Researcher: The target is a DUF7716 domain-containing protein from Bacteroides.

Target sequence: MKEFGTIGDLINAYKAIPCDAYIYCSKSVIETENLENGKYLVIESEEEDGYVETEDGEVPKQAYDLGMSSLVDVETFKDILSFQYKLNPKTLYKDCIKAIEYYLSNDDFLDE

Starting nanobody: QWQLVESGGGLVQAGGSLRLSCTASGFTVSKVIAGWYRQTAGNEREWVAAWSPNGLHLYADSVKGRFTISRDNAKNTVYLQMNSLKPEDTAVYYCAAVYEDSRSDGEEDIYWGQGTPVTVSS

This is the structural model for those sequences.
């Protein structure tokens, strides 16, 4: 289980994070729709210890105890960033933020 | 051999729409990164919209909400629907297939179409 203080720390580590894991975030990230407004927690599947039912679905006890919400699986997170870098080798930090935000927000637009 | 043939460019007034088409031959478009780049005079080509083999799609920030990329896998064709066109969208538009050939993260082969000019008049 690994904590990241910012989305920037998570992006910088994206290649090193184990694929069989899930990313959790501060509730403020979801509530404000802003990746820079919180902290992140990565939990590998083998490290998960019990699930707590919430209104938004189940989260591992470790995430629940820190007040975290589900964000995205690590494999998808890696795919988004790898795709962005392949499209533009000069990708900046802000471009990474926008790519992640677009993917996570796309379902809200498509519901219409 | 890999070929990309674009069509659908032309002259359009600001606020108008165009649909670009790109038909691929020699490879399956859904198995590569495929999409659109554009180039203005004196500048490098920049990506506009693309699909990944994994089913992700991304847009450049400047075209989000106005352009839509789509695929017709039966026709091996990628489309770019361009709505609410602005004079700054004037460019030569290139269909591209990004070949993921090596394990090197910095080296990719890009196959280019010949380009289709788009002019958006004010």

Modeller: All structures and binding outcomes here are computational estimates, and none has been measured.

Researcher: With each chain numbered sequentially, what does the nanobody substitution Ser52 to Asn do in CDR2?

Modeller: Predicted affinity rises sharply, and this mutant becomes the reference. Serine rests against target Phe83; asparagine keeps that contact and adds a hydrogen bond to target Asp79. The longer reach of its amide probably explains the gain, which comes even though binder Trp47 leaves target Asn88 and binder Glu100 loses its salt bridge to target Lys86.

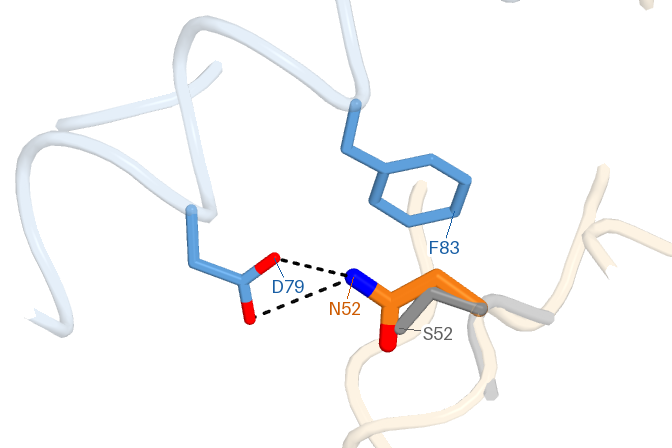
Ser52 to Asn, with the old side chain in gray, the new one in orange, and target Asp79 and Phe83 in blue. Each close-up shows one of several predicted models, with close polar atoms joined by dashes; the text counts only contacts that most of the models share.

Researcher: What about Asn52 to Phe with Leu58 to Ile, both in CDR2?

Modeller: Computed binding goes down steeply, and no reliable pose emerges. Phenylalanine cannot hydrogen-bond to target Asp79, while isoleucine reshapes a side chain that lies against target Phe83, Gln84, Leu87 and Ala99. Either could be responsible.

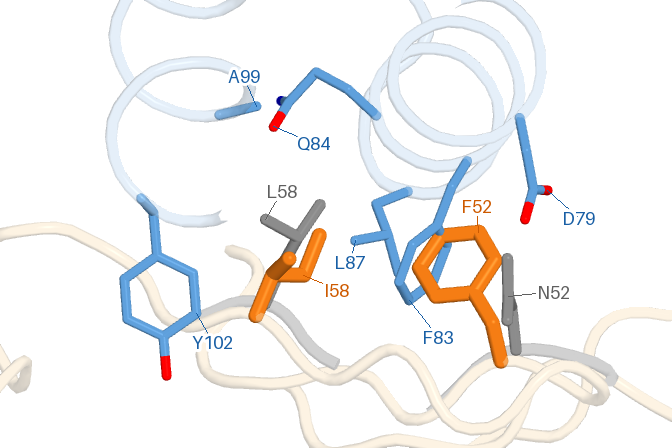
Asn52 to Phe and Leu58 to Ile, laid onto the reference pose near target Asp79, Phe83, Gln84, Leu87 and Ala99.

Researcher: And Ile33 to Pro in CDR1?

Modeller: The predicted effect is strongly negative. Isoleucine packs against target Phe83 and Lys86, whereas the mutant cannot be placed with confidence. Proline may both reduce that packing and distort the backbone.

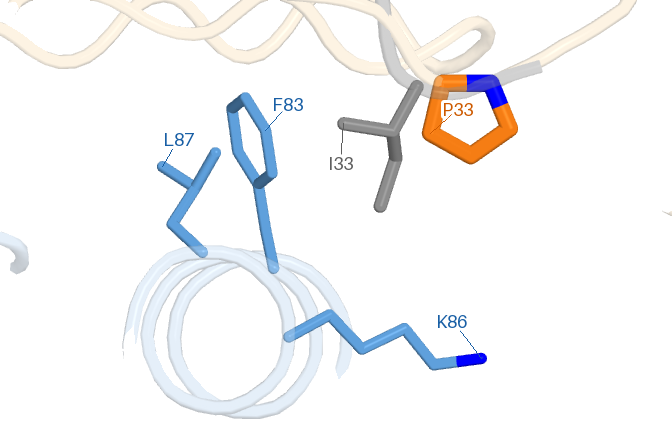
Ile33 to Pro, overlaid on the reference pose beside target Phe83, Lys86 and Leu87.

Researcher: How does Asn54 to Tyr in CDR2 fare?

Modeller: It scores far below the reference. Asn54 touches target Asp79 and hydrogen-bonds to it. A bulky, rigid ring may be unable to do the same, though there is no dependable pose to confirm this.

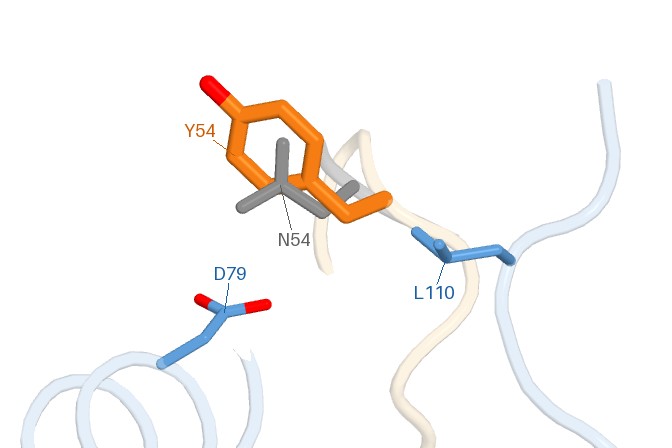
Asn54 to Tyr on the reference pose, with target Asp79 and Leu110.

Researcher: Suppose Ala34 to Ser in CDR1 comes with Leu56 to Ile in CDR2.

Modeller: Computed binding goes up, and both substitutions join the reference. Position 34 has no consistent target contact before or after. Ile56 keeps leucine's packing against target Asp79, Phe83 and Tyr103 but gives up Ile80 and Phe109. These contacts do not explain the gain, and neither substitution can be credited alone.

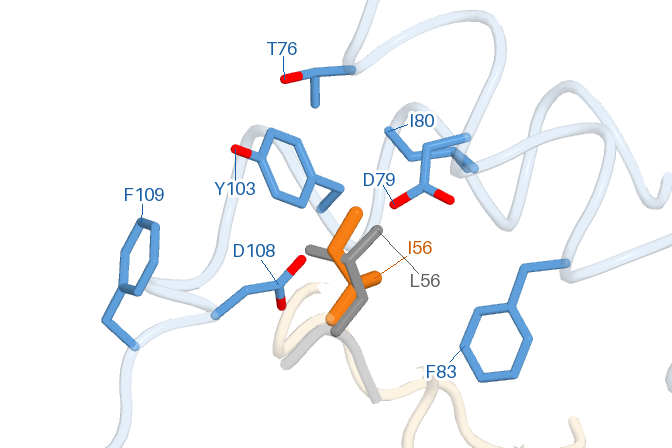
Leu56 to Ile among target Asp79, Ile80, Phe83, Tyr103 and Phe109.

Researcher: What happens with Asn52 to Thr?

Modeller: Predicted affinity falls sharply, with no convincing bound arrangement. Threonine is polar but probably too short to replace the hydrogen bond to target Asp79, and its branch near the backbone may fit poorly beside target Phe83.

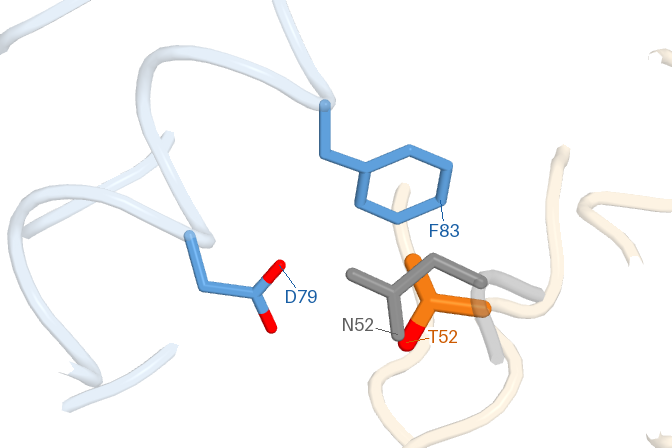
Asn52 to Thr, laid onto the reference pose by target Asp79 and Phe83.

Researcher: And Asn52 to Leu?

Modeller: This scores far below the reference, and its placement is uncertain. Leucine is roughly asparagine's size but cannot hydrogen-bond to target Asp79, which suggests that filling the space is not enough.

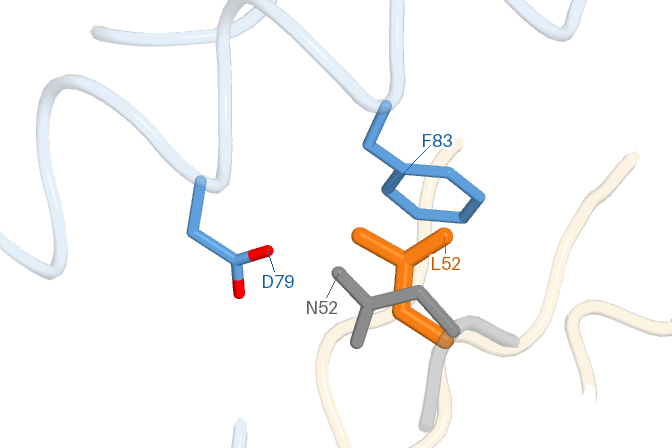
Asn52 to Leu on the reference pose, with target Asp79 and Phe83.

Researcher: In CDR3, what does Ile110 to Trp do?

Modeller: The predicted effect is positive, so Trp110 is carried forward. Isoleucine has no lasting contact with the target, while tryptophan reaches target Lys86; its broad ring plausibly suits the lysine's hydrocarbon stretch. Binder Val98 now meets that lysine too, although binder Glu100 ends up near the similarly charged target Asp79.

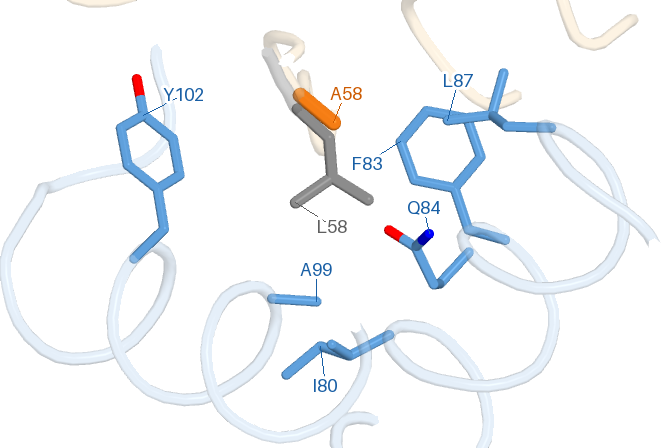
Ile110 to Trp beside target Lys86 and Leu87.

Researcher: What about Leu58 to Ala, which comes before that substitution?

Modeller: Against the earlier reference, which still has Ile110, computed binding goes down a long way. Leucine spans target Phe83, Gln84, Leu87 and Ala99, but alanine reaches only Phe83, probably leaving this largely hydrophobic patch underfilled.

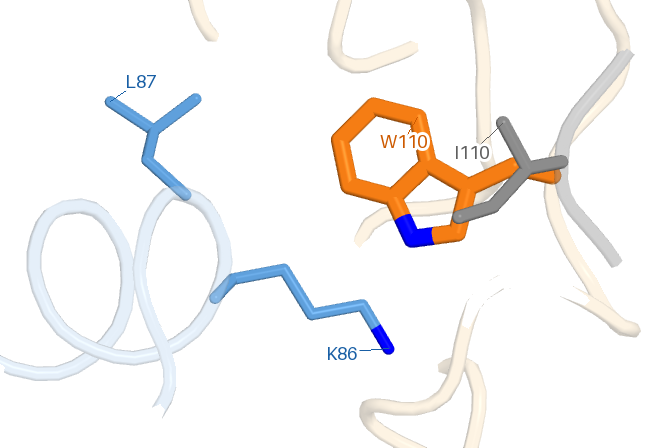
Leu58 to Ala among target Phe83, Gln84, Leu87 and Ala99.

Researcher: How do Asn54 to Val in CDR2 and Ser102 to Thr in CDR3 do together?

Modeller: Predicted affinity falls. Thr102 preserves serine's hydrogen bonds to target Lys86, but Val54 loses the hydrogen bond to target Asp79 and only grazes it. Binder Asn52 loses its bond to that aspartate as well. This points toward valine, though the pair does not isolate it.

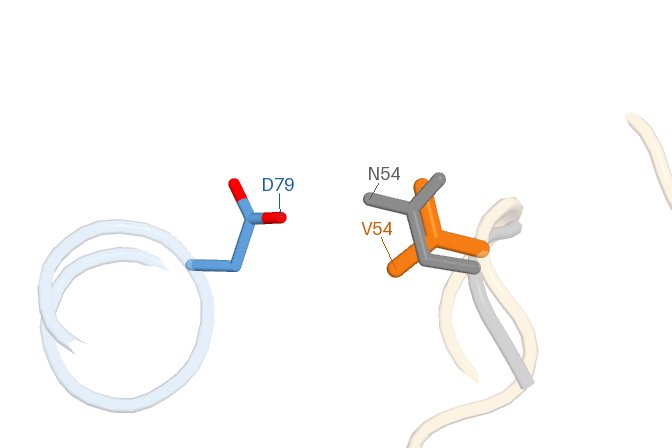
Asn54 to Val next to target Asp79.

Researcher: What about Glu100 to Lys in CDR3?

Modeller: The predicted effect is large and negative, with no trustworthy pose. Glu100 sits near target Asp79, so reversing its charge might have been expected to help. The contacts do not account for this result.

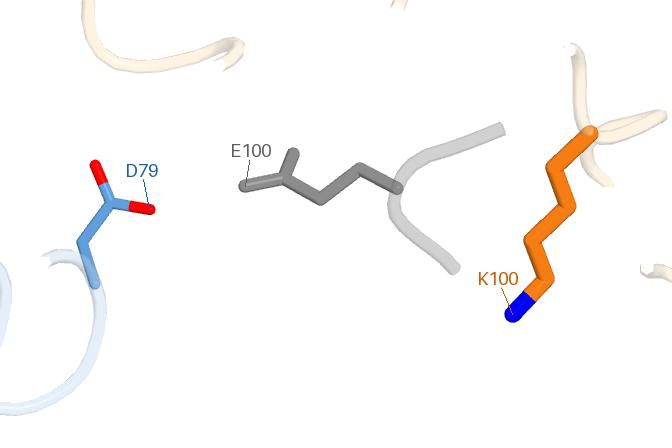
Glu100 to Lys, overlaid on the reference pose near target Asp79.

Researcher: And His57 to Trp in CDR2?

Modeller: Computed binding goes down. Histidine both packs against target Tyr102 and hydrogen-bonds to it, while tryptophan leans on target Asp108 instead. Binder Ile56 picks up target Ile80, but the new contacts apparently do not make up for losing the tyrosine.

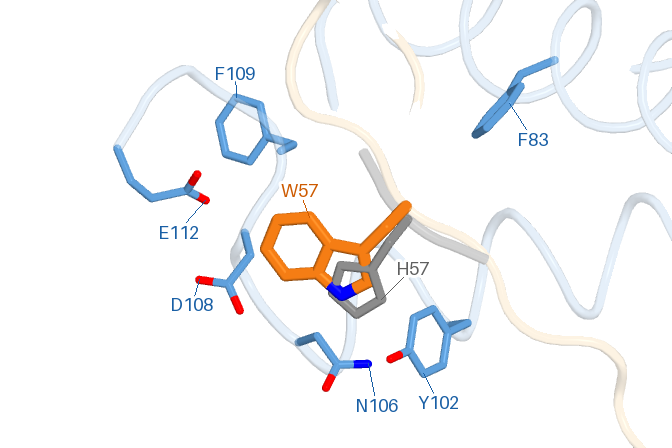
His57 to Trp with target residues including Tyr102, Asn106 and Asp108.

Researcher: What does Asn52 to Ser do in the present reference?

Modeller: Predicted affinity falls. Serine still touches target Phe83, but the hydrogen bond to target Asp79 disappears, as does binder Asn54's packing against it. Binder Ile56 gains target Ile80. The reversal supports the idea that the amide matters in this background too.

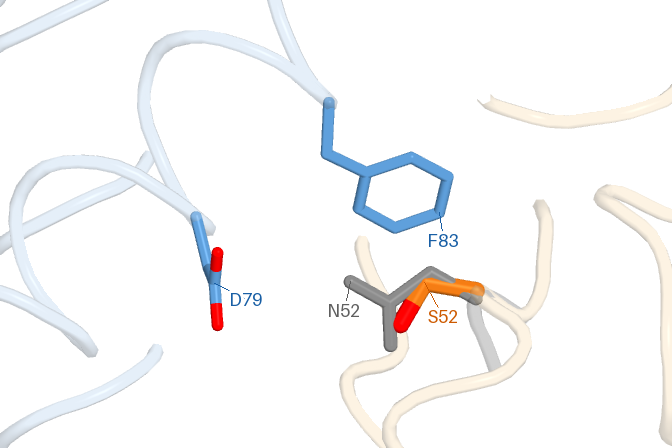
Asn52 to Ser beside target Asp79 and Phe83.

Researcher: How about Ser104 to Asp in CDR3?

Modeller: Computed binding is essentially unchanged, and the reference keeps serine. Either residue only brushes target Lys86, so the added negative charge seems too peripheral to form a useful salt bridge.

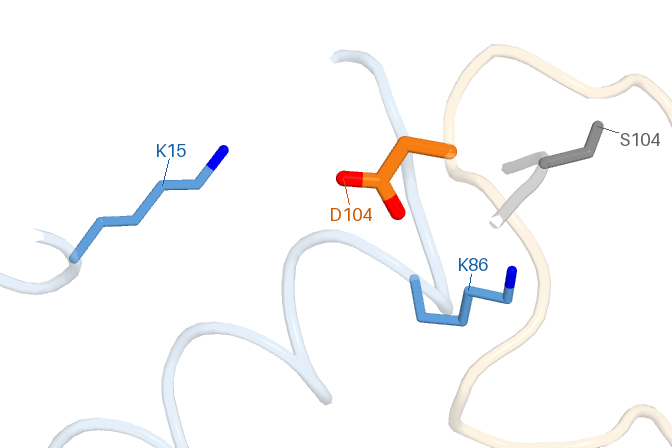
Ser104 to Asp with target Lys15 and Lys86.

Researcher: And Asn52 to Tyr?

Modeller: The mutant scores far below the reference and has no well-defined pose. Tyrosine can donate a hydrogen bond, but its ring is probably too large for the place asparagine occupies beside target Asp79 and Phe83.

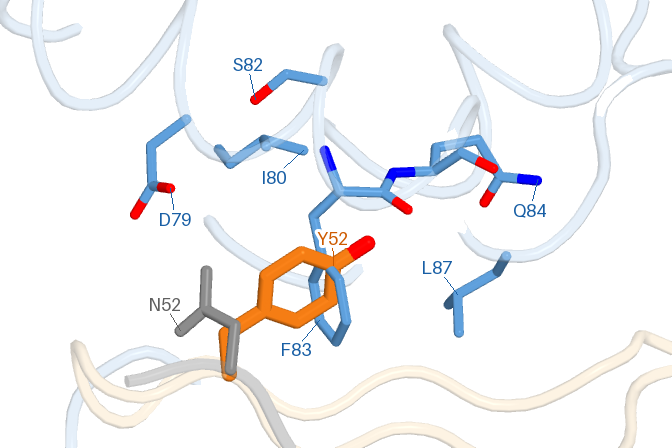
Asn52 to Tyr on the reference pose, near target Asp79, Ile80, Ser82 and Phe83.

Researcher: What comes of Val98 to His in CDR3?

Modeller: The predicted effect is neutral, so valine stays. Both residues lie against target Lys86. Binder Lys64 loses contact with target Tyr102, while binder Glu100 is no longer close to target Asp79; these shifts may offset each other or simply matter little.

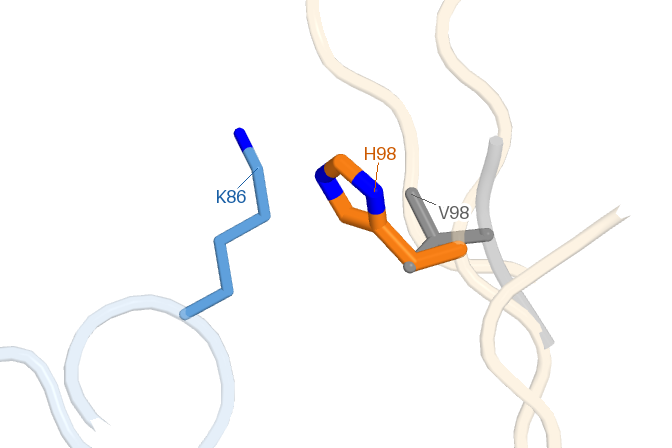
Val98 to His beside target Lys86.

Researcher: Suppose Asn52 to Val is paired with Glu100 to Asn.

Modeller: Predicted affinity falls steeply, and the binding arrangement is unresolved. Valine cannot hydrogen-bond to target Asp79, in keeping with the other losses at position 52. Removing the charge at binder position 100 might also contribute.

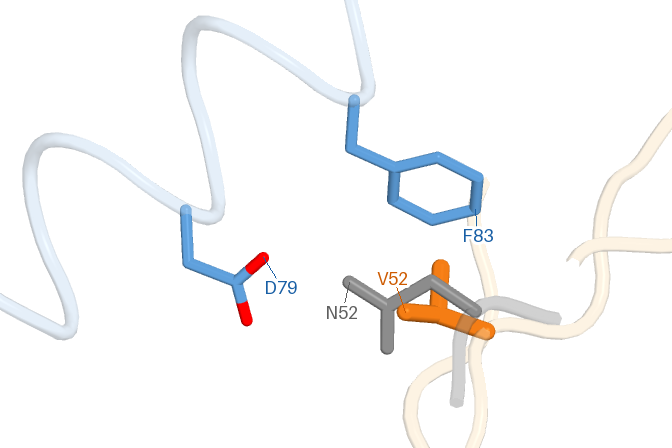
Asn52 to Val, laid onto the reference pose with target Asp79 and Phe83.

Researcher: What does Tyr99 to Trp in CDR3 do?

Modeller: It scores about level with the reference and is not kept. Both rings make only glancing contact with target Lys86, so the larger one appears to have little to gain.

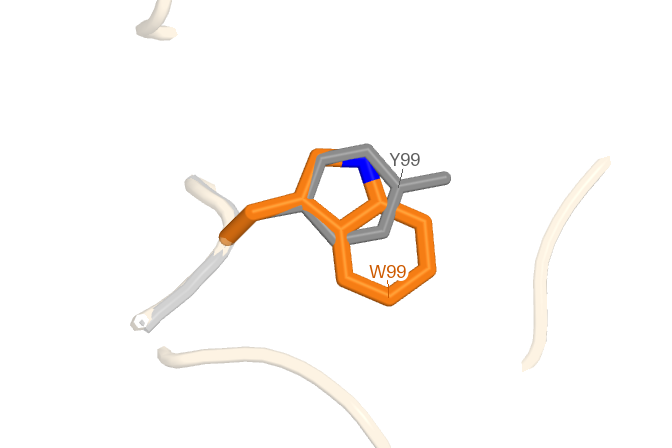
Tyr99 to Trp, with no target residue near enough to draw.

Researcher: And Asn54 to Arg with Ser104 to Thr?

Modeller: Computed binding holds about steady, leaving the reference unchanged. Arginine replaces asparagine's hydrogen bond and packing at target Asp79 with a salt bridge, while position 104 still just skims target Lys86. A long, flexible residue therefore seems acceptable at 54 if it engages the aspartate, though arginine is seen only in this pair.

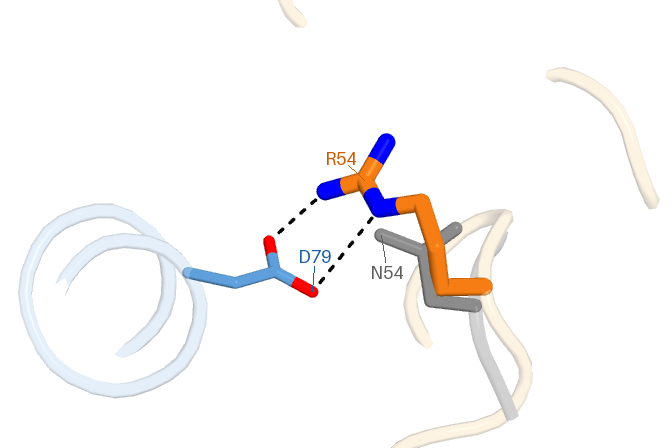
Asn54 to Arg next to target Asp79.

Researcher: Which design comes out best overall?

Modeller: The one combining Ala34 to Ser, Ser52 to Asn, Leu56 to Ile and Ile110 to Trp. Its predicted affinity is far above that of the start, and its interface is modelled with confidence.

Final sequence: QWQLVESGGGLVQAGGSLRLSCTASGFTVSKVISGWYRQTAGNEREWVAAWNPNGIHLYADSVKGRFTISRDNAKNTVYLQMNSLKPEDTAVYYCAAVYEDSRSDGEEDWYWGQGTPVTVSS

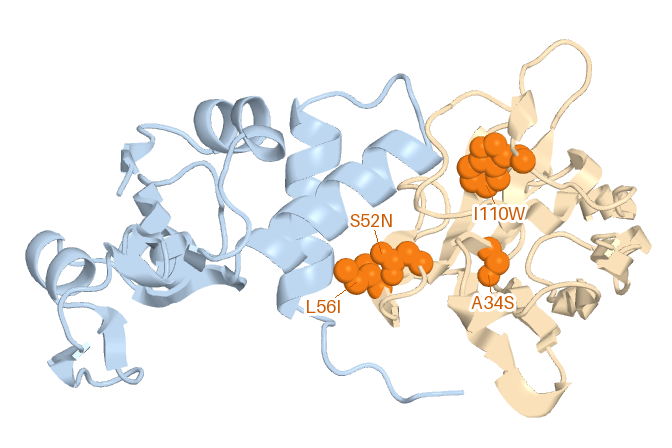
The final complex, with the target in pale blue, the binder in pale orange, and side chains that differ from the start as orange spheres.

Researcher: So what does this target want from a binder?

Modeller: The predictions favor a CDR2 that offers polar partners to target Asp79 and hydrophobic cover to the helical surface around target Phe83 and Leu87. On the binder, that means asparagine at 52, asparagine or possibly arginine at 54, and leucine at 58, with Ile33 packing from CDR1 and His57 bonding to target Tyr102. Ile56 is favored together with Ser34.

In CDR3, they favor tryptophan at 110 against target Lys86, which binder Val98 and Ser102 also contact. The modelled framework adds Tyr37 and Trp47 at target Leu87, plus salt bridges from binder Glu44 to target Lys90 and binder Asp61 to target Lys98, although no mutant tests these.

The predictions argue against replacing binder Asn52, shrinking Leu58 to alanine, or placing proline at 33, tyrosine at 54, tryptophan at 57 or lysine at 100. The substitutions at binder positions 98, 99 and 104 make little computed difference.